User: The target is UPF0235 protein A8950_0881 from Alphaproteobacteria: MTPRQVFTSYPGGIRLRLRVQPKSRREGPQGFVAEPDGEWALKFGINAAPEDGKANAAILALLAKRLKVAKTAISVAAGAKDRRKLIDIRGHEGELAAALAAWLAPLCADSTEQES

The starting minibinder is: SPAEERLVERLIAFLRANPRAQDVLAMANMEGGLPPRMRRIARRAIRRLEREGYSPPGNGDDEEEKAAVRRELARLEAQ

This is the structural model for those sequences.
């Protein structure tokens, strides 16, 4: 199972595309959504409002913990007060991509089981 | 098409000259705020820069840069 492509790689990091799902009891990845530009975004649950600085802090903390990078390696490149956010994650791009794929694998398996 | 490829290359040149514009353009495109033709052109330009290893300096929420990007896109569309 391969997750939808929700990020791009560049030398020194990745750029992750998020669509924040506010007031979510389950924080973190929840699925995939196609955005108007024809590319995918990761639906990401957060219990705070998307324009709230607490939402951004929670996102960065979850990403840092799950991808095993320092919080200072993660920044909100765009969409700080928006449901749609672009997140830069600095590090070895191959290692980051693999960690993200592992984290998202249950979403792909769940979707396949439901649809089949 | 050759015409769209020319516009892609001109947009890339603009983004290289205005590094802060790339995040702004990426967000505007993601939000669906561009006409369909310009969304295709913007996506191609951004993807090409990313594949070439270009890393933008950040802050895609800057309102002055949003205005500059929209002006450049309007200029390109008129061509």
């Amino acid at each position: 199972m391969t997750p939808r492509q929700v990020f791009t790689s560049y030398p020194g990091g990745i750029r992750l595309r998020l669509r924040v799902q506010p007031k979510s009891r389950r924080e973190g990845p929840q699925g995939f959504v196609a955005e108007p530009d024809g590319e995918w975004a990761l639906k990401f649950g957060i219990n705070a409002a998307p324009e709230d600085g607490k939402a951004n802090a929670a996102i960065l903390a979850l990403l840092a913990k799950r991808l095993k990078v320092a919080k200072t390696a993660i920044s909100v490149a765009a969409g700080a007060k928006d449901r749609r956010k672009l997140i830069d994650i600095r590090g070895h791009e191959g290692e980051l991509a693999a960690a993200l794929a592992a984290w998202l694998a249950p979403l792909c398996a769940d979707s396949t089981e439901q649809e089949s | 098409s050759p015409a769209e490829e020319r516009l892609v290359e001109r947009l890339i040149a603009f983004l290289r000259a205005n590094p802060r514009a790339q995040d702004v353009l990426a967000m505007a495109n993601m939000e669906g705020g561009l006409p369909p033709r310009m969304r295709r052109i913007a996506r191609r330009a951004i993807r090409r820069l990313e594949r070439e290893g270009y890393s933008p300096p950040g802050n895609g929420d800057d309102e002055e840069e949003k205005a500059a990007v929209r002006r450049e896109l309007a200029r390109l569309e008129a061509q």

Reply: All structures and binding changes discussed here are computational predictions, not observations.

User: Describe how the M30L/Y54P/S55P design binds compared with the starting one.

Reply: It is predicted to bind far more tightly and becomes the baseline. In a binder loop, Pro54 rests against target Tyr10, whereas Tyr54 has no lasting contact. Pro55 keeps serine's contact with Tyr10 and adds target Arg15. On helix 2, Leu30 loses methionine's contact with target Arg17. The prolines may stiffen the loop against the aromatic ring, but no single replacement can take the credit.

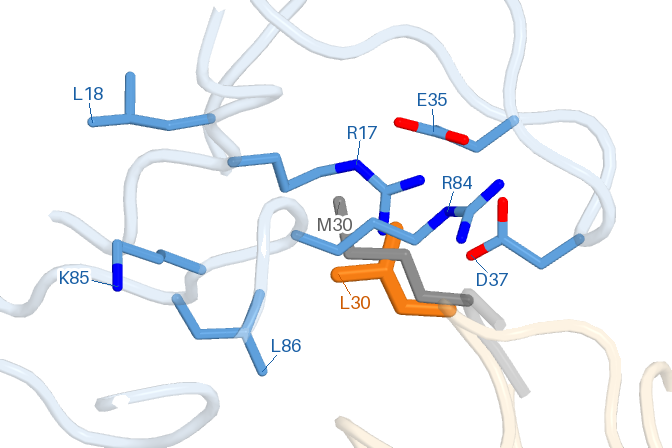
M30L is shown near target Arg17, Glu35, Arg84 and Leu86, with the old side chain gray, the new one orange and target residues blue. Dashes in these pictures mark polar contacts in a single prediction; the description keeps to bonds found in a majority of the models.

User: Does A26E gain or lose affinity?

Reply: It gains predicted affinity and is carried forward. Ala26, on helix 2, only grazes target Arg15 and Leu86. The longer, negatively charged glutamate forms a salt bridge with Arg15 and lies against Leu86, which probably explains the gain.

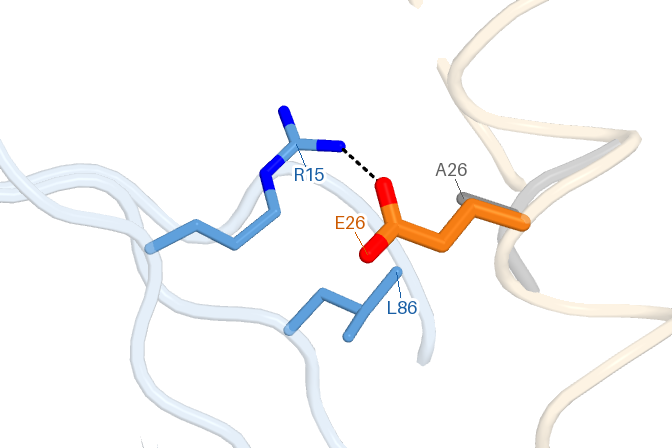
A26E is shown with target Arg15 and Leu86.

User: Does G60I/D61K help or hurt?

Reply: It hurts predicted binding badly, so the baseline stays. The binder's loop normally hydrogen-bonds to the target backbone, Gly60 to Ala77 and Asp61 to Gly79 and Ala80. This design has no reliable bound structure, but isoleucine may restrict the loop's shape, and lysine's side chain cannot accept hydrogen bonds as aspartate's does.

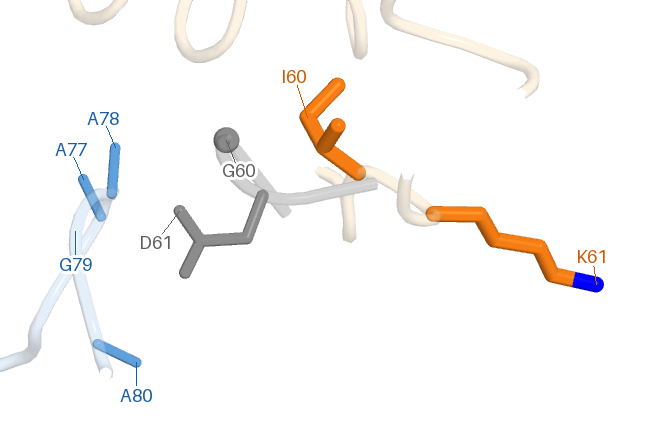
G60I/D61K is overlaid on the baseline pose beside target Ala77, Ala78, Gly79 and Ala80.

User: Might M27L/N29E/R43G bind more poorly?

Reply: Yes, much poorer binding is expected. In the baseline, Met27 on helix 2 nestles among target Ala78, Asp82, Arg84 and Leu86, while Asn29 brushes target Asp37. Arg43 on helix 3 pairs with target Glu39. The new contacts are uncertain, though branched leucine might fit less well and Glu29 might repel Asp37.

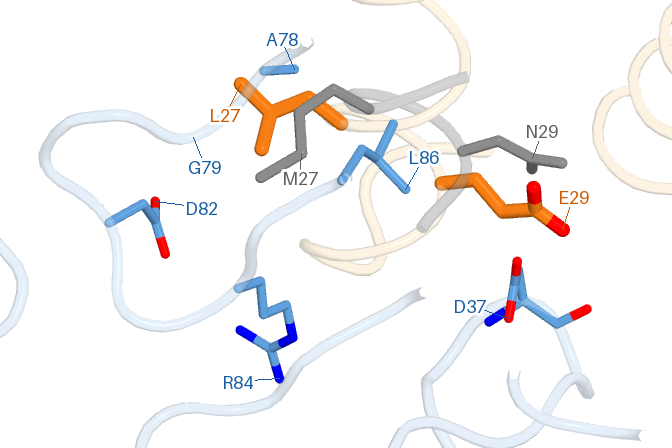
M27L/N29E is overlaid on the baseline pose near target Asp37, Ala78, Arg84 and Leu86.

User: How does E26A/M27A/N29L compare with the baseline?

Reply: It binds far more weakly in the model. Ala26 gives up the salt bridge to target Arg15, and Ala27 scarcely reaches target Ala78 and Leu86. Leu29, like asparagine, only skims target Asp37. Shortening the side chains at 26 and 27 likely costs both charge pairing and packing.

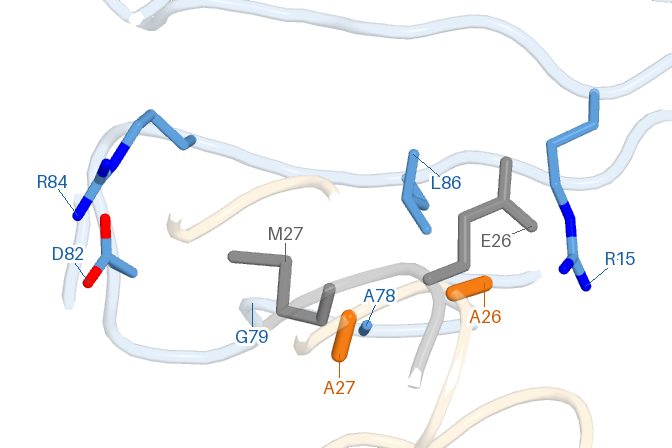
E26A/M27A is shown with target Arg15, Ala78, Arg84 and Leu86.

User: Tell me whether L30M/L73V gains or loses affinity.

Reply: It gains computed affinity and becomes the baseline. Met30 regains target Arg17 while still touching Glu35, Arg84 and Leu86, and binder Met27 trades target Asp82 for Lys85. Position 73, on helix 4, has no consistent target contact with either side chain. Methionine's flexible reach is therefore the likelier cause, although the replacements are not separated.

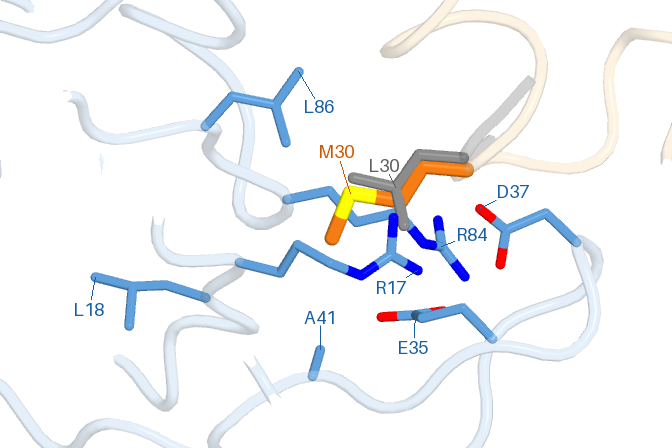
L30M is shown with target Arg17, Glu35, Arg84 and Leu86.

User: Does R39Y/R51W/P54M help or hurt?

Reply: It hurts greatly, by prediction. On helix 3, Tyr39 loses arginine's hydrogen bond to the backbone of target Pro36, and Trp51, like Arg51, hardly meets target Pro11. Met54 keeps target Tyr10 and adds Gly12, Gly13, Asp88 and Arg90. That wider contact apparently cannot offset the loss of the arginines or proline's rigidity.

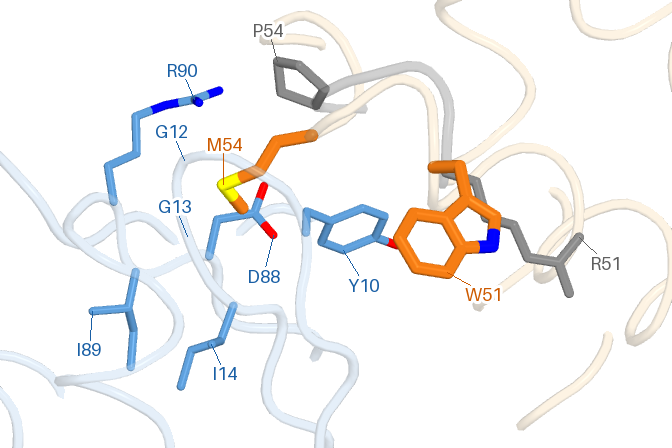
R51W/P54M is shown with target Tyr10, Gly12, Asp88 and Arg90.

User: Would you expect M27R/M30R/D61M to bind more poorly?

Reply: Yes, far poorer binding is predicted, with no dependable placement on the target. Both baseline methionines lie against target Leu86 and Arg84, so arginines would bring positive charge to a partly nonpolar, already basic patch. Met61 would presumably also forfeit aspartate's hydrogen bonds to the target backbone.

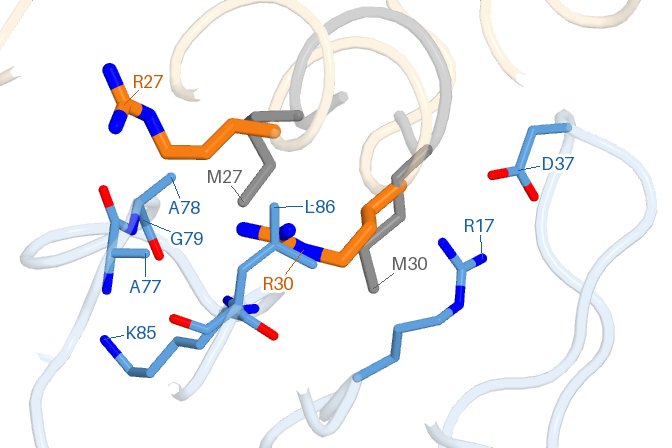
M27R/M30R is overlaid on the baseline pose near target Arg17, Ala78, Lys85 and Leu86.

User: Describe how D23E/G32S/R39M binds relative to the baseline.

Reply: Modelled binding is much weaker, and the bound arrangement is unclear. In the baseline, Asp23 on helix 2 forms a salt bridge with target Arg15, while loop residue Gly32 grazes target Pro36, whose backbone bonds to binder Arg39. Glutamate adds length, serine restricts the backbone and methionine removes a charge; any could contribute.

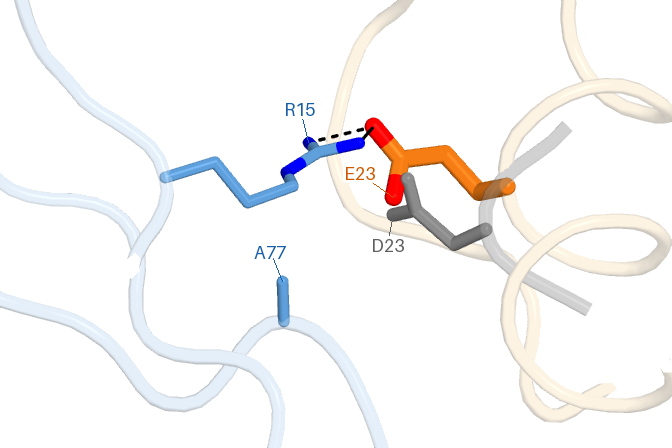
D23E is shown with target Arg15 and Ala77.

User: Does M30V/P55D gain or lose affinity?

Reply: It loses a great deal of predicted affinity, and no trustworthy complex emerges. Valine is shorter than methionine and less suited to a helix, so it may miss target Arg17 and Leu86. Asp55 removes the proline ring that sits against target Tyr10 and Arg15. Either could be responsible.

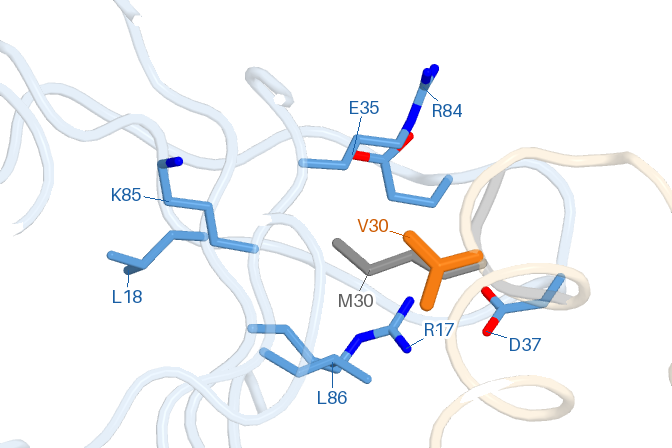
M30V is overlaid on the baseline pose near target Arg17, Glu35, Arg84 and Leu86.

User: Does D23N/V24A help or hurt?

Reply: Neither; predicted binding is about the same, and the baseline stays. Asn23 exchanges the salt bridge with target Arg15 for a hydrogen bond, and neighbouring binder position 24 makes no stable contact either way. A neutral partner seems sufficient, perhaps because binder Glu26 still pairs with that arginine.

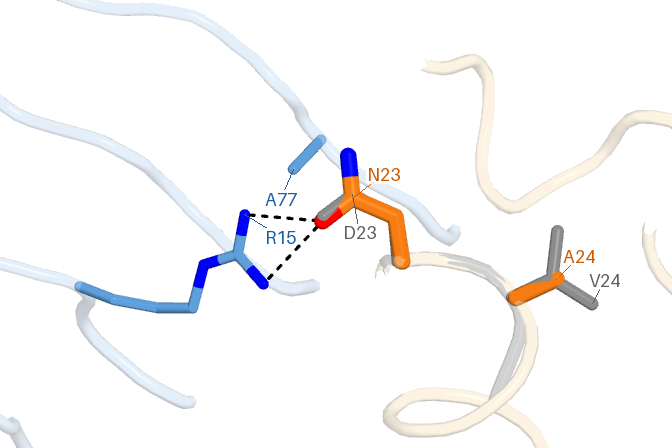
D23N/V24A is shown with target Arg15 and Ala77.

User: Might R39M alone bind more poorly?

Reply: Yes, much poorer binding is expected. Met39 touches target Pro36 but loses the hydrogen bond to its backbone. Arginine evidently matters here, consistent with the earlier designs that replace it, though the reason could be that bond, its charge or a role within the binder.

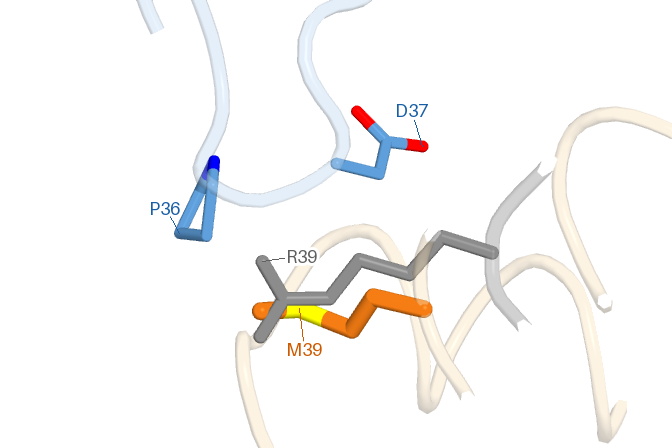
R39M is shown with target Pro36 and Asp37.

User: How does R43G alone compare with the baseline?

Reply: It is predicted to bind about as well, and is not adopted. Gly43 loses the salt bridge to target Glu39 and the hydrogen bond to the backbone of target Asp37, so both seem dispensable. That points to M27L or N29E in the earlier design containing R43G. Binder Arg39 also loses its bond to target Pro36 here, so that bond alone cannot explain the R39M result.

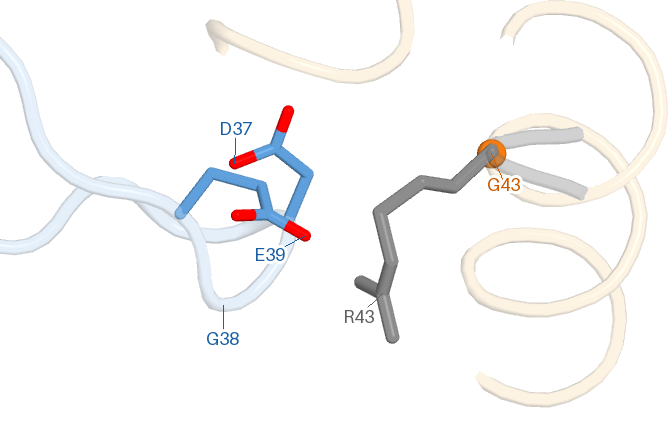
R43G is shown with target Asp37, Gly38 and Glu39.

User: Tell me whether E26M/R43H/P55R gains or loses affinity.

Reply: Computed affinity falls sharply. Met26 keeps target Leu86 but loses the salt bridge to Arg15, while His43 hydrogen-bonds to target Glu39. Arg55 gains a salt bridge to target Asp88 but sits near the positive Arg15 and Arg90, and binder Pro54 leaves target Tyr10. A poorer charge match around Arg15 is a plausible cause.

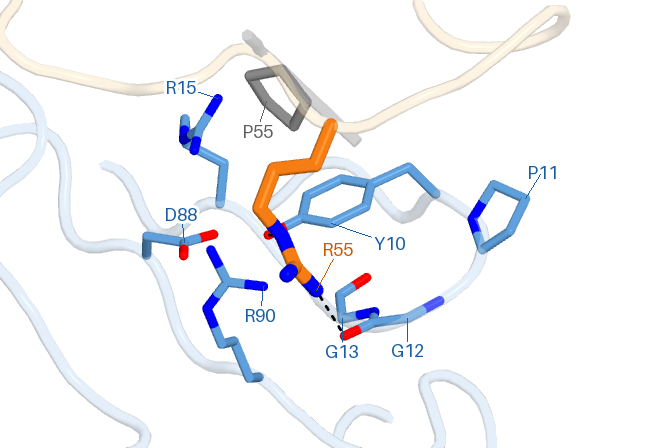
P55R is shown with target Tyr10, Arg15, Asp88 and Arg90.

User: Does E26K/N29V/R47H help or hurt?

Reply: It hurts modelled binding severely. Lys26 loses the pairing with target Arg15 and puts positive charge near target Arg17. Val29 has less contact with target Asp37 than asparagine does. On helix 3, His47 loses arginine's packing against target Thr8 and its salt bridge with Glu39. The charge changes probably matter, but their shares are unknown.

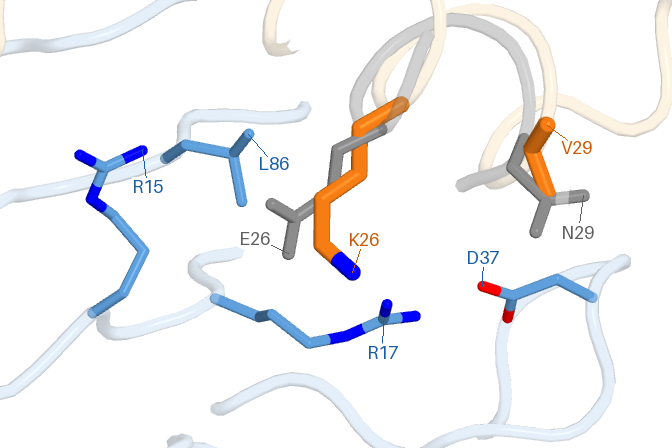
E26K/N29V is shown with target Arg15, Arg17, Asp37 and Leu86.

User: Might R47Y be expected to bind more poorly?

Reply: Yes, poorer binding is predicted, though less drastically than for the previous design. Tyr47 keeps no lasting hold on target Thr8 or Glu39. A rigid, neutral ring apparently cannot replace arginine's reach and charge.

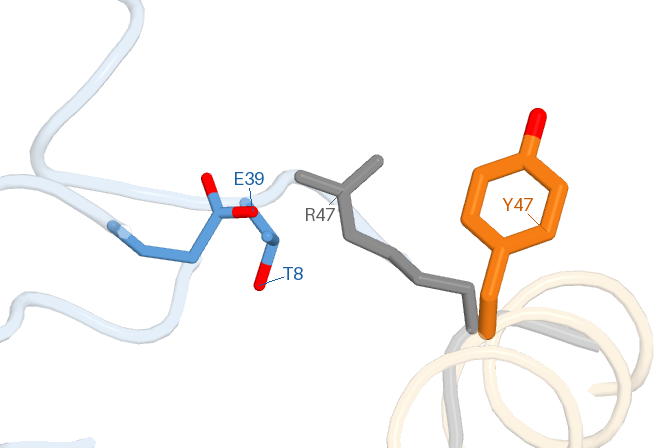
R47Y is shown with target Thr8 and Glu39.

User: Which design is best overall?

Reply: The one carrying A26E/Y54P/S55P/L73V, with methionine restored at position 30. It has a confidently modelled interface and is predicted to bind far better than the start.

Its sequence is: SPAEERLVERLIAFLRANPRAQDVLEMANMEGGLPPRMRRIARRAIRRLEREGPPPPGNGDDEEEKAAVRREVARLEAQ

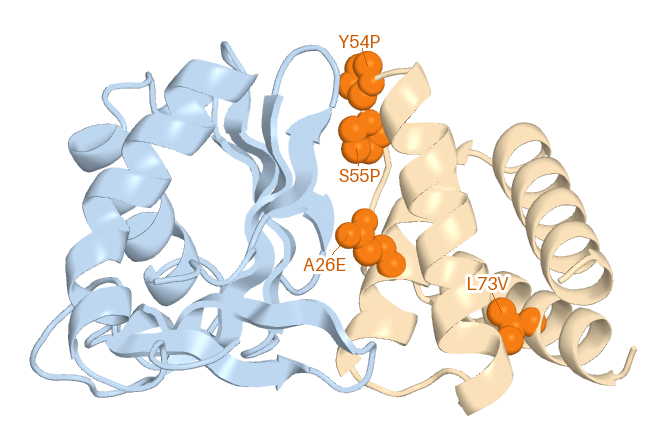
The whole final complex shows the target in pale blue and the binder in pale orange, with side chains that differ from the start as orange spheres.

User: What does this target want from a binder?

Reply: The predictions most directly favor glutamate at binder position 26, facing target Arg15, and arginines at 39, beside target Pro36, and 47, beside target Thr8 and Glu39.

Combined replacements also suggest flexible, nonpolar methionines at 27 and 30 around target Leu86, prolines at 54 and 55 against target Tyr10, and Gly60 and Asp61 to hydrogen-bond with the target backbone. Position 23 tolerates asparagine, and 43 tolerates glycine despite the lost contacts.

The predictions disfavor designs that shorten the methionines, put bulky residues at 60 and 61, or place positive charge at 26, 27, 30 or 55, near the target's arginines.